# Fitting a nanobody to Immunity protein 50

How can a small antibody domain hold a surface where charged side chains lie beside oily ones? Burying a charge usually calls for a polar partner, while nonpolar patches need a close fit. This site on Immunity protein 50, from Actinomycetes, poses both problems. All structures and binding changes here are computed, not measured.

Target sequence: MSEQGWRELTPETIPALLSVVECGDGCIRELTLRSTYGPDAAQSASVVIDVQHASEPGWVQLTIELRGLVHRKIVDIDTFSWVMLDQPQVVRDEAGLLHLDLDPTGEIRTPADMTQHSHVYLAARQLRWRLDPLPAS

Starting nanobody: QVQLVESGGGLVQSGDSLRLSCTASGRSSIIIAMGWYRQAPGKRRELVADIFSTGTTYYADSVKGRFTISRDNTKDTVYLQMNSLKPEDTAVYYCNALWGGEAGEYWGKGTQVTVSS

Modelled complex:
């Protein structure tokens, strides 16, 4: 994927993203995990979410890219909905790892809470985001 | 027609300062974010600094404390003050703007910054 146009997603920047998108009732369309092997072994992920504009009608596609993936928890059971109930959360731990919860309940979770309770939780060294128009239907 | 015009690049010595500017035009919708990216020879384009319509800023770790991004919303102009420049800052610097709604993302043509030792 091209390096063009990605913006950093951190606990400090996510409020600006959330001022322009509303992720409640958003639909996670894609979640991709990728691995490489060898001396430069690395794991990454991308998540594509259809979300609403925060203050005007319409939908936009939010893509979150995760580089240096360290943890992943994805629980897809018959009763789990890929529709988000609230805004996503990002927290940074003491080692600088970024923890992303895409199954939030509104309360701020610690990484331990995400591990125990989230159905879609990812942790990585770097998170980035971009917005694109929805694909033509 | 959307246009982003950068200026202020050049050749300087290590420790010098430069100020880049970028003016966006061609749409009336709100610009959600303006930012500076850079691409050194043989490397991928990377985000250097970003400023949102909310006033929130972001800086890459390699430039924190040396670079300052600012924005004049009355002219849709963003500035990057680059102090204590290092040879590692040598790159083409690109302005980027993201408009709200269906508007999308646009790029400038870039301005060269070269820092000699």
């Amino acid at each position: 994927m091209s390096e063009q146009g990605w913006r950093e997603l951190t606990p400090e920047t996510i409020p600006a993203l959330l001022s322009v998108v509303e992720c409640g009732d958003g639909c996670i369309r894609e979640l991709t995990l990728r691995s490489t092997y060898g001396p430069d072994a690395a794991q990454s992920a991308s998540v594509v979410i259809d979300v609403q504009h925060a203050s005007e009608p319409g939908w936009v596609q939010l893509t979150i890219e995760l580089r240096g993936l360290v943890h992943r928890k994805i629980v897809d059971i018959d009763t789990f909905s890929w529709v988000m109930l609230d805004q996503p959360q990002v927290v940074r731990d003491e080692a600088g790892l970024l923890h992303l919860d895409l199954d939030p309940t509104g309360e701020i979770r610690t990484p331990a809470d995400m591990t125990q309770h989230s159905h879609v939780y990812l942790a990585a060294r770097q998170l980035r985001w971009r917005l694109d128009p929805l694909p033509a239907s | 027609q959307v246009q982003l015009v950068e200026s202020g690049g050049g050749l300087v010595q290590s420790g010098d300062s430069l100020r880049l500017s970028c003016t966006a035009s061609g749409r009336s919708s709100i610009i959600i974010a303006m930012g500076w990216y850079r691409q050194a020879p043989g490397k991928r384009r990377e985000l250097v600094a970003d400023i949102f319509s909310t006033g929130t800023t972001y800086y890459a770790d390699s430039v924190k404390g040396r670079f300052t991004i600012s924005r004049d919303n009355t002219k849709d102009t963003v500035y990057l003050q680059m102090n204590s420049l290092k040879p590692e800052d040598t790159a083409v610097y690109y302005c980027n703007a993201l408009w709200g709604g269906e508007a999308g993302e646009y790029w400038g043509k870039g301005t060269q910054v070269t820092v000699s030792s």

Numbering is sequential along each chain, without an antibody scheme. Every swap is made in the nanobody and judged against the working design, the best version so far.

## Round 1

Q: What do G35S in CDR1, F52Y in CDR2 and G101F in CDR3 do together?

A: Computed binding goes down, so the starting design stays. Ser35 hydrogen-bonds to the target's Arg7, which glycine only grazed, and Tyr52 adds the target's Thr13 to the old ring's contacts. Phe101 rests against the target's Glu56 but loses glycine's backbone hydrogen bond to it. No single swap can be blamed.

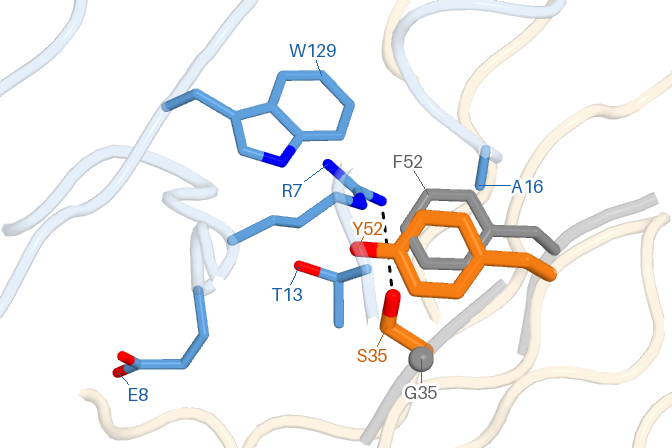
F52Y and G35S near the target's Arg7, Thr13 and Trp129, with old side chains gray, new ones orange and target residues blue. Throughout, dashed lines are the polar contacts of just the one model drawn; the description keeps to bonds found in a majority of the models.

## Round 2

Q: How does I32L in CDR1 fare with G101A and E102D in CDR3?

A: Predicted affinity rises, and all three swaps enter the working design. Leu32 keeps isoleucine's contact with the target's Val20. The backbone hydrogen bond at position 101 moves from the target's Glu56 to its His53, and Asp102 brushes the target where glutamate had no steady contact.

The binder's Gly100 also bonds to His53, and its Ala103 settles against the target's Leu131 and Asp132. A better-seated CDR3 may outweigh the salt bridges lost to the target's Glu3 and Arg7, but the credit cannot be divided.

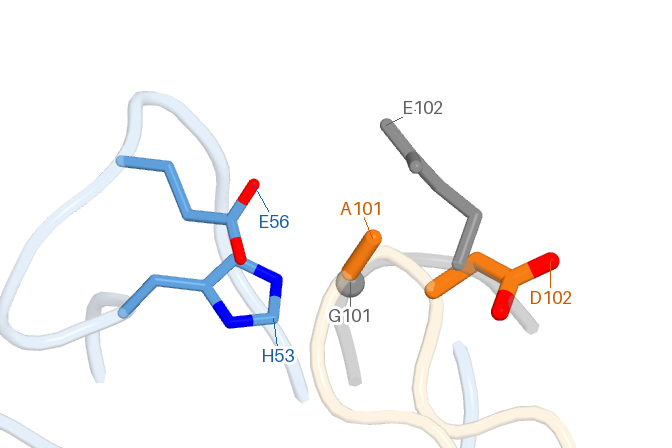
G101A and E102D near the target's His53 and Glu56.

## Round 3

Q: What follows from D50L in CDR2 plus L98T and A103T in CDR3?

A: Computed binding drops sharply, with no reliable placement of the nanobody. Leucine cannot keep Asp50's salt bridge to the target's Arg7. The threonines put hydroxyls where nonpolar side chains met the target's Trp129 and Leu131. Any of these could contribute.

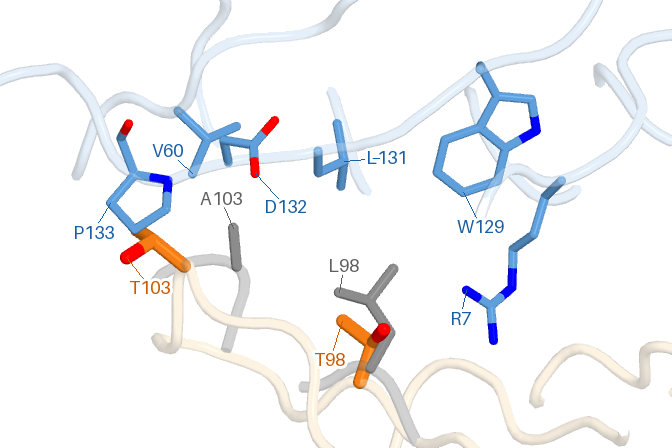
A103T and L98T laid onto the earlier pose, near the target's Val60, Trp129 and Leu131.

## Round 4

Q: What about D50Q, F52Y and G100S?

A: The set is far inferior by the score, and its binding position is uncertain. It removes the charge facing the target's Arg7, adds a hydroxyl to the ring beside the target's Ala16 and Trp129, and restricts the backbone that bonded to the target's His53. These effects cannot be separated here.

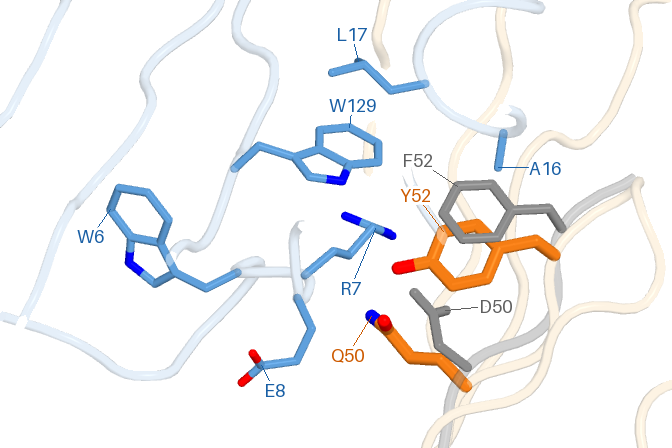
F52Y and D50Q near the target's Arg7, Ala16 and Trp129.

## Round 5

Q: What does D50Q do alone?

A: Predicted affinity falls steeply, and no dependable complex emerges. Glutamine can hydrogen-bond, but it is neutral and longer than aspartate. The salt bridge to the target's Arg7 therefore looks important.

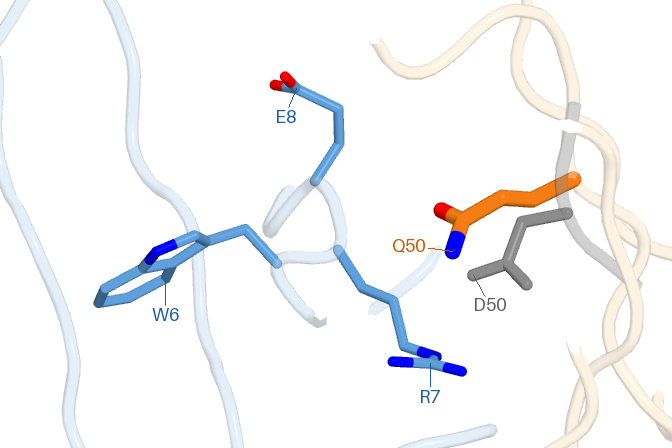
D50Q near the target's Trp6, Arg7 and Glu8.

## Round 6

Q: And D50T, with a shorter polar side chain?

A: It is predicted to be very harmful, leaving the docking unresolved. Leucine, glutamine and threonine differ in shape but all lack a negative charge, which suggests that the target's Arg7 needs one here.

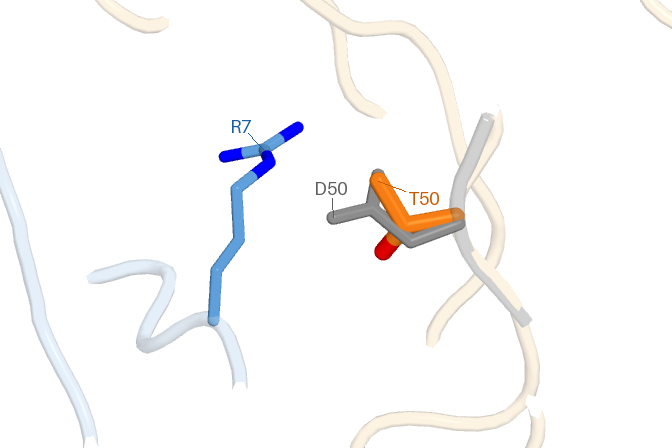
D50T laid onto the earlier pose, beside the target's Arg7.

## Round 7

Q: How does D102Y affect CDR3?

A: It is expected to reduce affinity greatly. Like aspartate, tyrosine only skims the target's His53 and Pro133. Meanwhile, the binder's Ala103 loses the target's Val60, and its Glu105 and Trp107 lose hydrogen bonds to the target's backbone. Other contacts form, so the cause is unclear, though the ring may disturb the loop's shape.

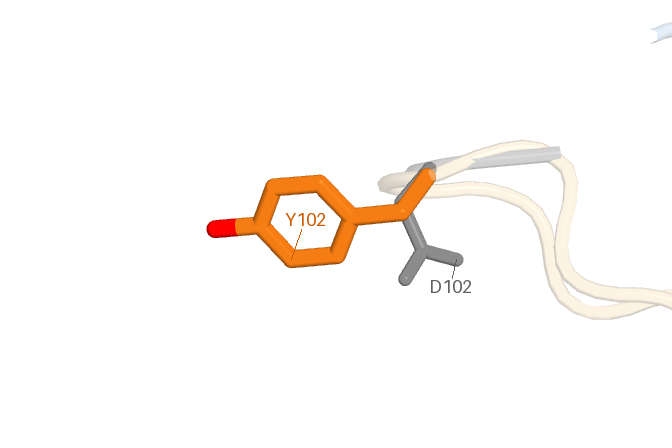
D102Y, with no target residue close enough to be drawn.

## Round 8

Q: What happens with G100F?

A: Computed binding goes down a long way. The ring lies against the target's His53, Glu56, Gly58 and Val60, replacing glycine's backbone hydrogen bond. Across the interface, the binder's Tyr37 loses the target's Gly5 and Trp6, and its Arg45 loses the target's Glu3. The added bulk may shift the whole nanobody.

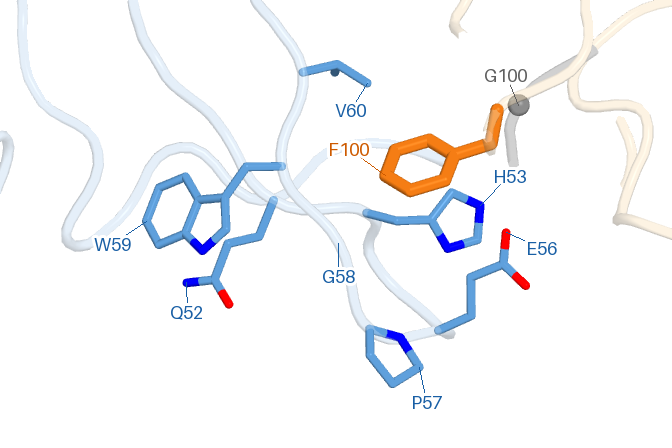
G100F near the target's His53, Glu56, Gly58 and Val60.

## Round 9

Q: How does a polar ring fare there, in G100H?

A: Predicted affinity falls heavily, and the model cannot settle on a complex. Since polar and nonpolar rings both fare poorly, glycine's small size or backbone freedom probably suits this spot beside the target's His53.

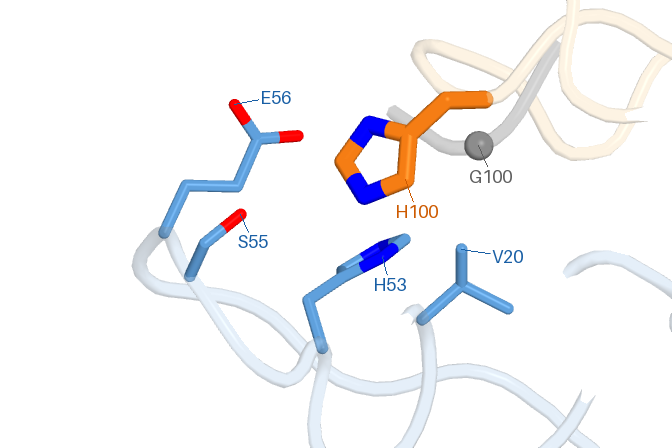
G100H near the target's Val20, His53 and Glu56.

## Round 10

Q: What is the effect of combining F52T, L98F and D102E?

A: The combination is predicted to be very harmful and has no trustworthy pose. Position 52 loses a ring beside the target's Trp129, while position 98 gains one where leucine already touched that residue. Position 102 returns to its longer starting side chain. Their individual effects are unknown.

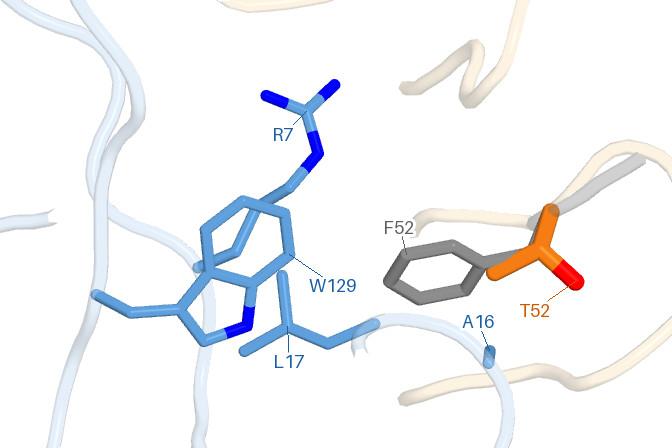
F52T laid onto the earlier pose, near the target's Arg7, Ala16, Leu17 and Trp129.

## Round 11

Q: What do G35A, Y58H in CDR2 and A103V do?

A: They are expected to reduce affinity markedly, and the docking is uncertain. The swaps add bulk near the target's Arg7, shrink the ring against its Glu8, and put a branched side chain by its Val60 and Leu131. Crowding is plausible, but no swap is isolated.

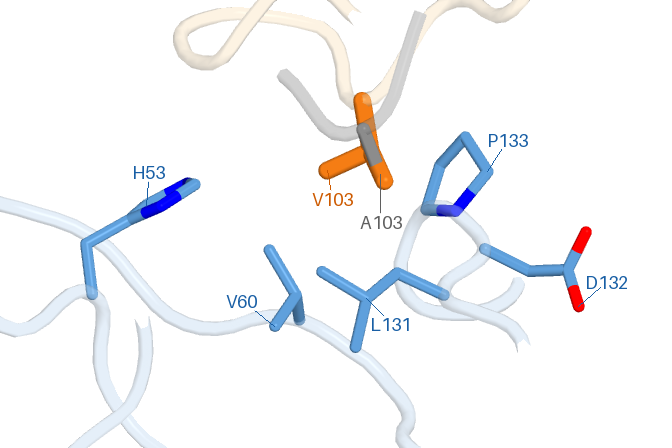
A103V near the target's Val60, Leu131 and Asp132.

## Round 12

Q: What comes of G100F, A101R and D102G in a row?

A: Computed binding plunges, with no credible arrangement of the two proteins. Large side chains replace the small residues whose backbones bonded to the target's His53, and position 102 loses its charge. G100F was costly alone, and its partners do not rescue it.

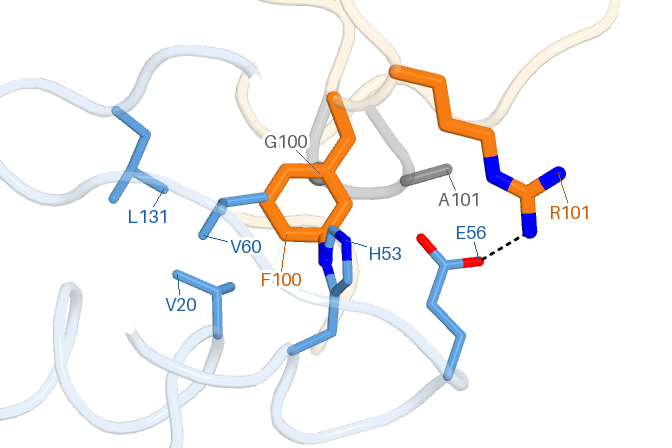
G100F and A101R near the target's His53, Glu56 and Val60.

## Round 13

Q: How does E105F in CDR3 fare?

A: It is far inferior by the score and cannot be placed reliably. Glutamate formed a salt bridge with the target's Arg130 and a hydrogen bond to the backbone of its Gly5. Phenylalanine's side chain can make neither, which likely explains the loss.

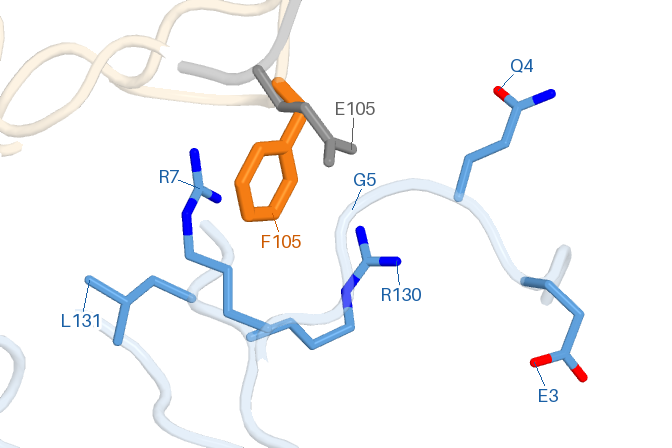
E105F near the target's Gly5, Arg7 and Arg130.

## Round 14

Q: What does G35D do, placing another acid near the target's Arg7?

A: Predicted affinity falls drastically, and the pose is left in doubt. Aspartate may not fit where glycine only grazed the arginine, or it may repel the binder's Asp50. Lack of room would also be consistent with the serine and alanine variants, though those carried other swaps.

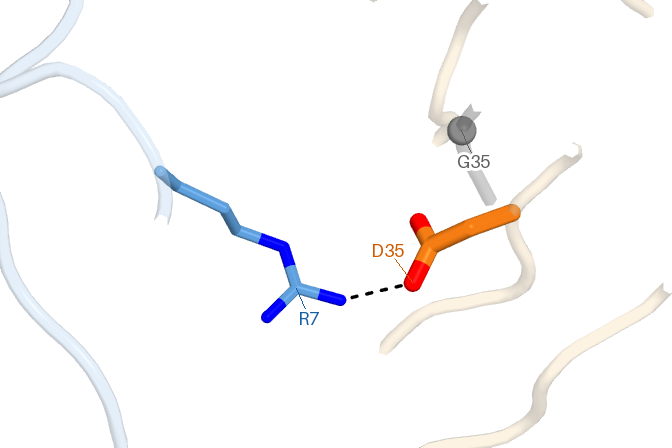
G35D beside the target's Arg7.

## Round 15

Q: What about A33V in CDR1?

A: Computed binding goes down. Valine touches the target's Arg7 only lightly, as alanine did. Some contacts appear elsewhere, but the binder's Tyr37 and Arg45 lose their hold on the target's N-terminal loop, as in round 8. The larger side chain may nudge the framework away.

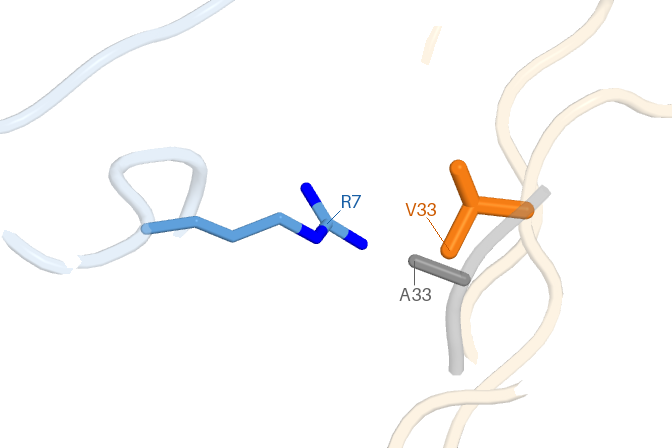
A33V beside the target's Arg7.

## Round 16

Q: What does F52Y do on its own?

A: Predicted affinity rises, and the swap joins the working design. Tyrosine keeps the ring against the target's Ala16 and Trp129 and also reaches its Thr13. The binder's Thr54 and Thr56 now meet Ala16 and Thr13, respectively. This broader CDR2 contact apparently outweighs the loss of Gly100's hydrogen bond to the target's His53. The same swap appeared in rounds 1 and 4, so an inferior combination can contain a useful change.

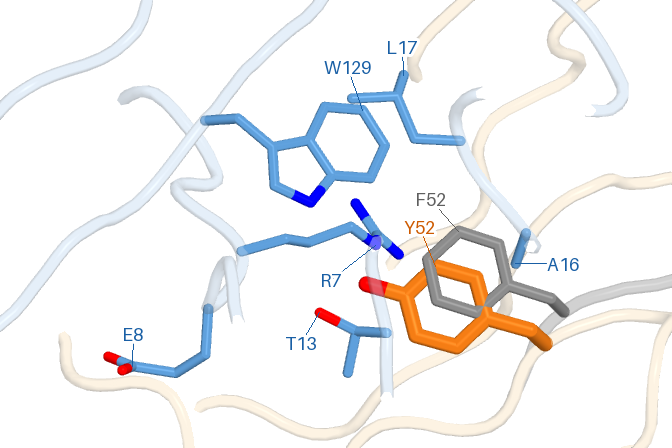
F52Y near the target's Thr13, Ala16 and Trp129.

## What this target wants

The best design overall carries I32L, F52Y, G101A and E102D. It is superior to the start by the score, and its predicted interface is moderately confident.

Final nanobody: QVQLVESGGGLVQSGDSLRLSCTASGRSSIILAMGWYRQAPGKRRELVADIYSTGTTYYADSVKGRFTISRDNTKDTVYLQMNSLKPEDTAVYYCNALWGADAGEYWGKGTQVTVSS

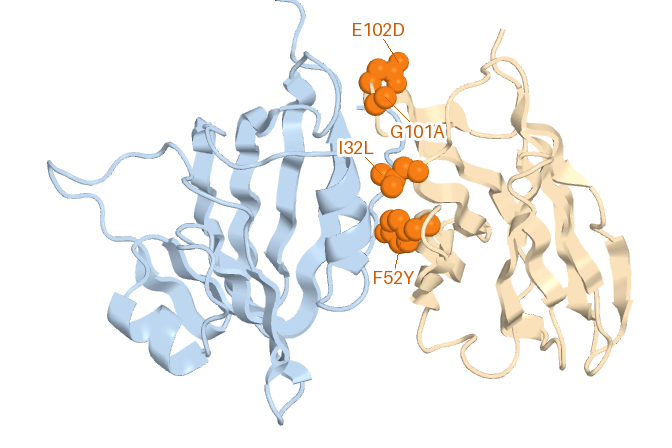
The final complex, with the target pale blue, the binder pale orange and side chains that differ from the start as orange spheres.

The predictions favor acids at binder positions 50 and 105, paired with the target's Arg7 and Arg130. They favor tyrosine at 52, spanning the target's Thr13, Ala16 and Trp129. Leucines at 32 and 98 supply nonpolar contact with the target's Val20 and Trp129, and Tyr37 holds the target's N-terminal loop, though none of these three is tested alone.

Elsewhere, the predictions favor compact binder residues: Ala33 and Gly35 near the target's Arg7, and Gly100, Ala101, Asp102 and Ala103 along its His53 and Leu131. They argue against neutralizing the acids at 50 or 105, enlarging 33, adding an acid at 35, or placing rings at 100 or 102.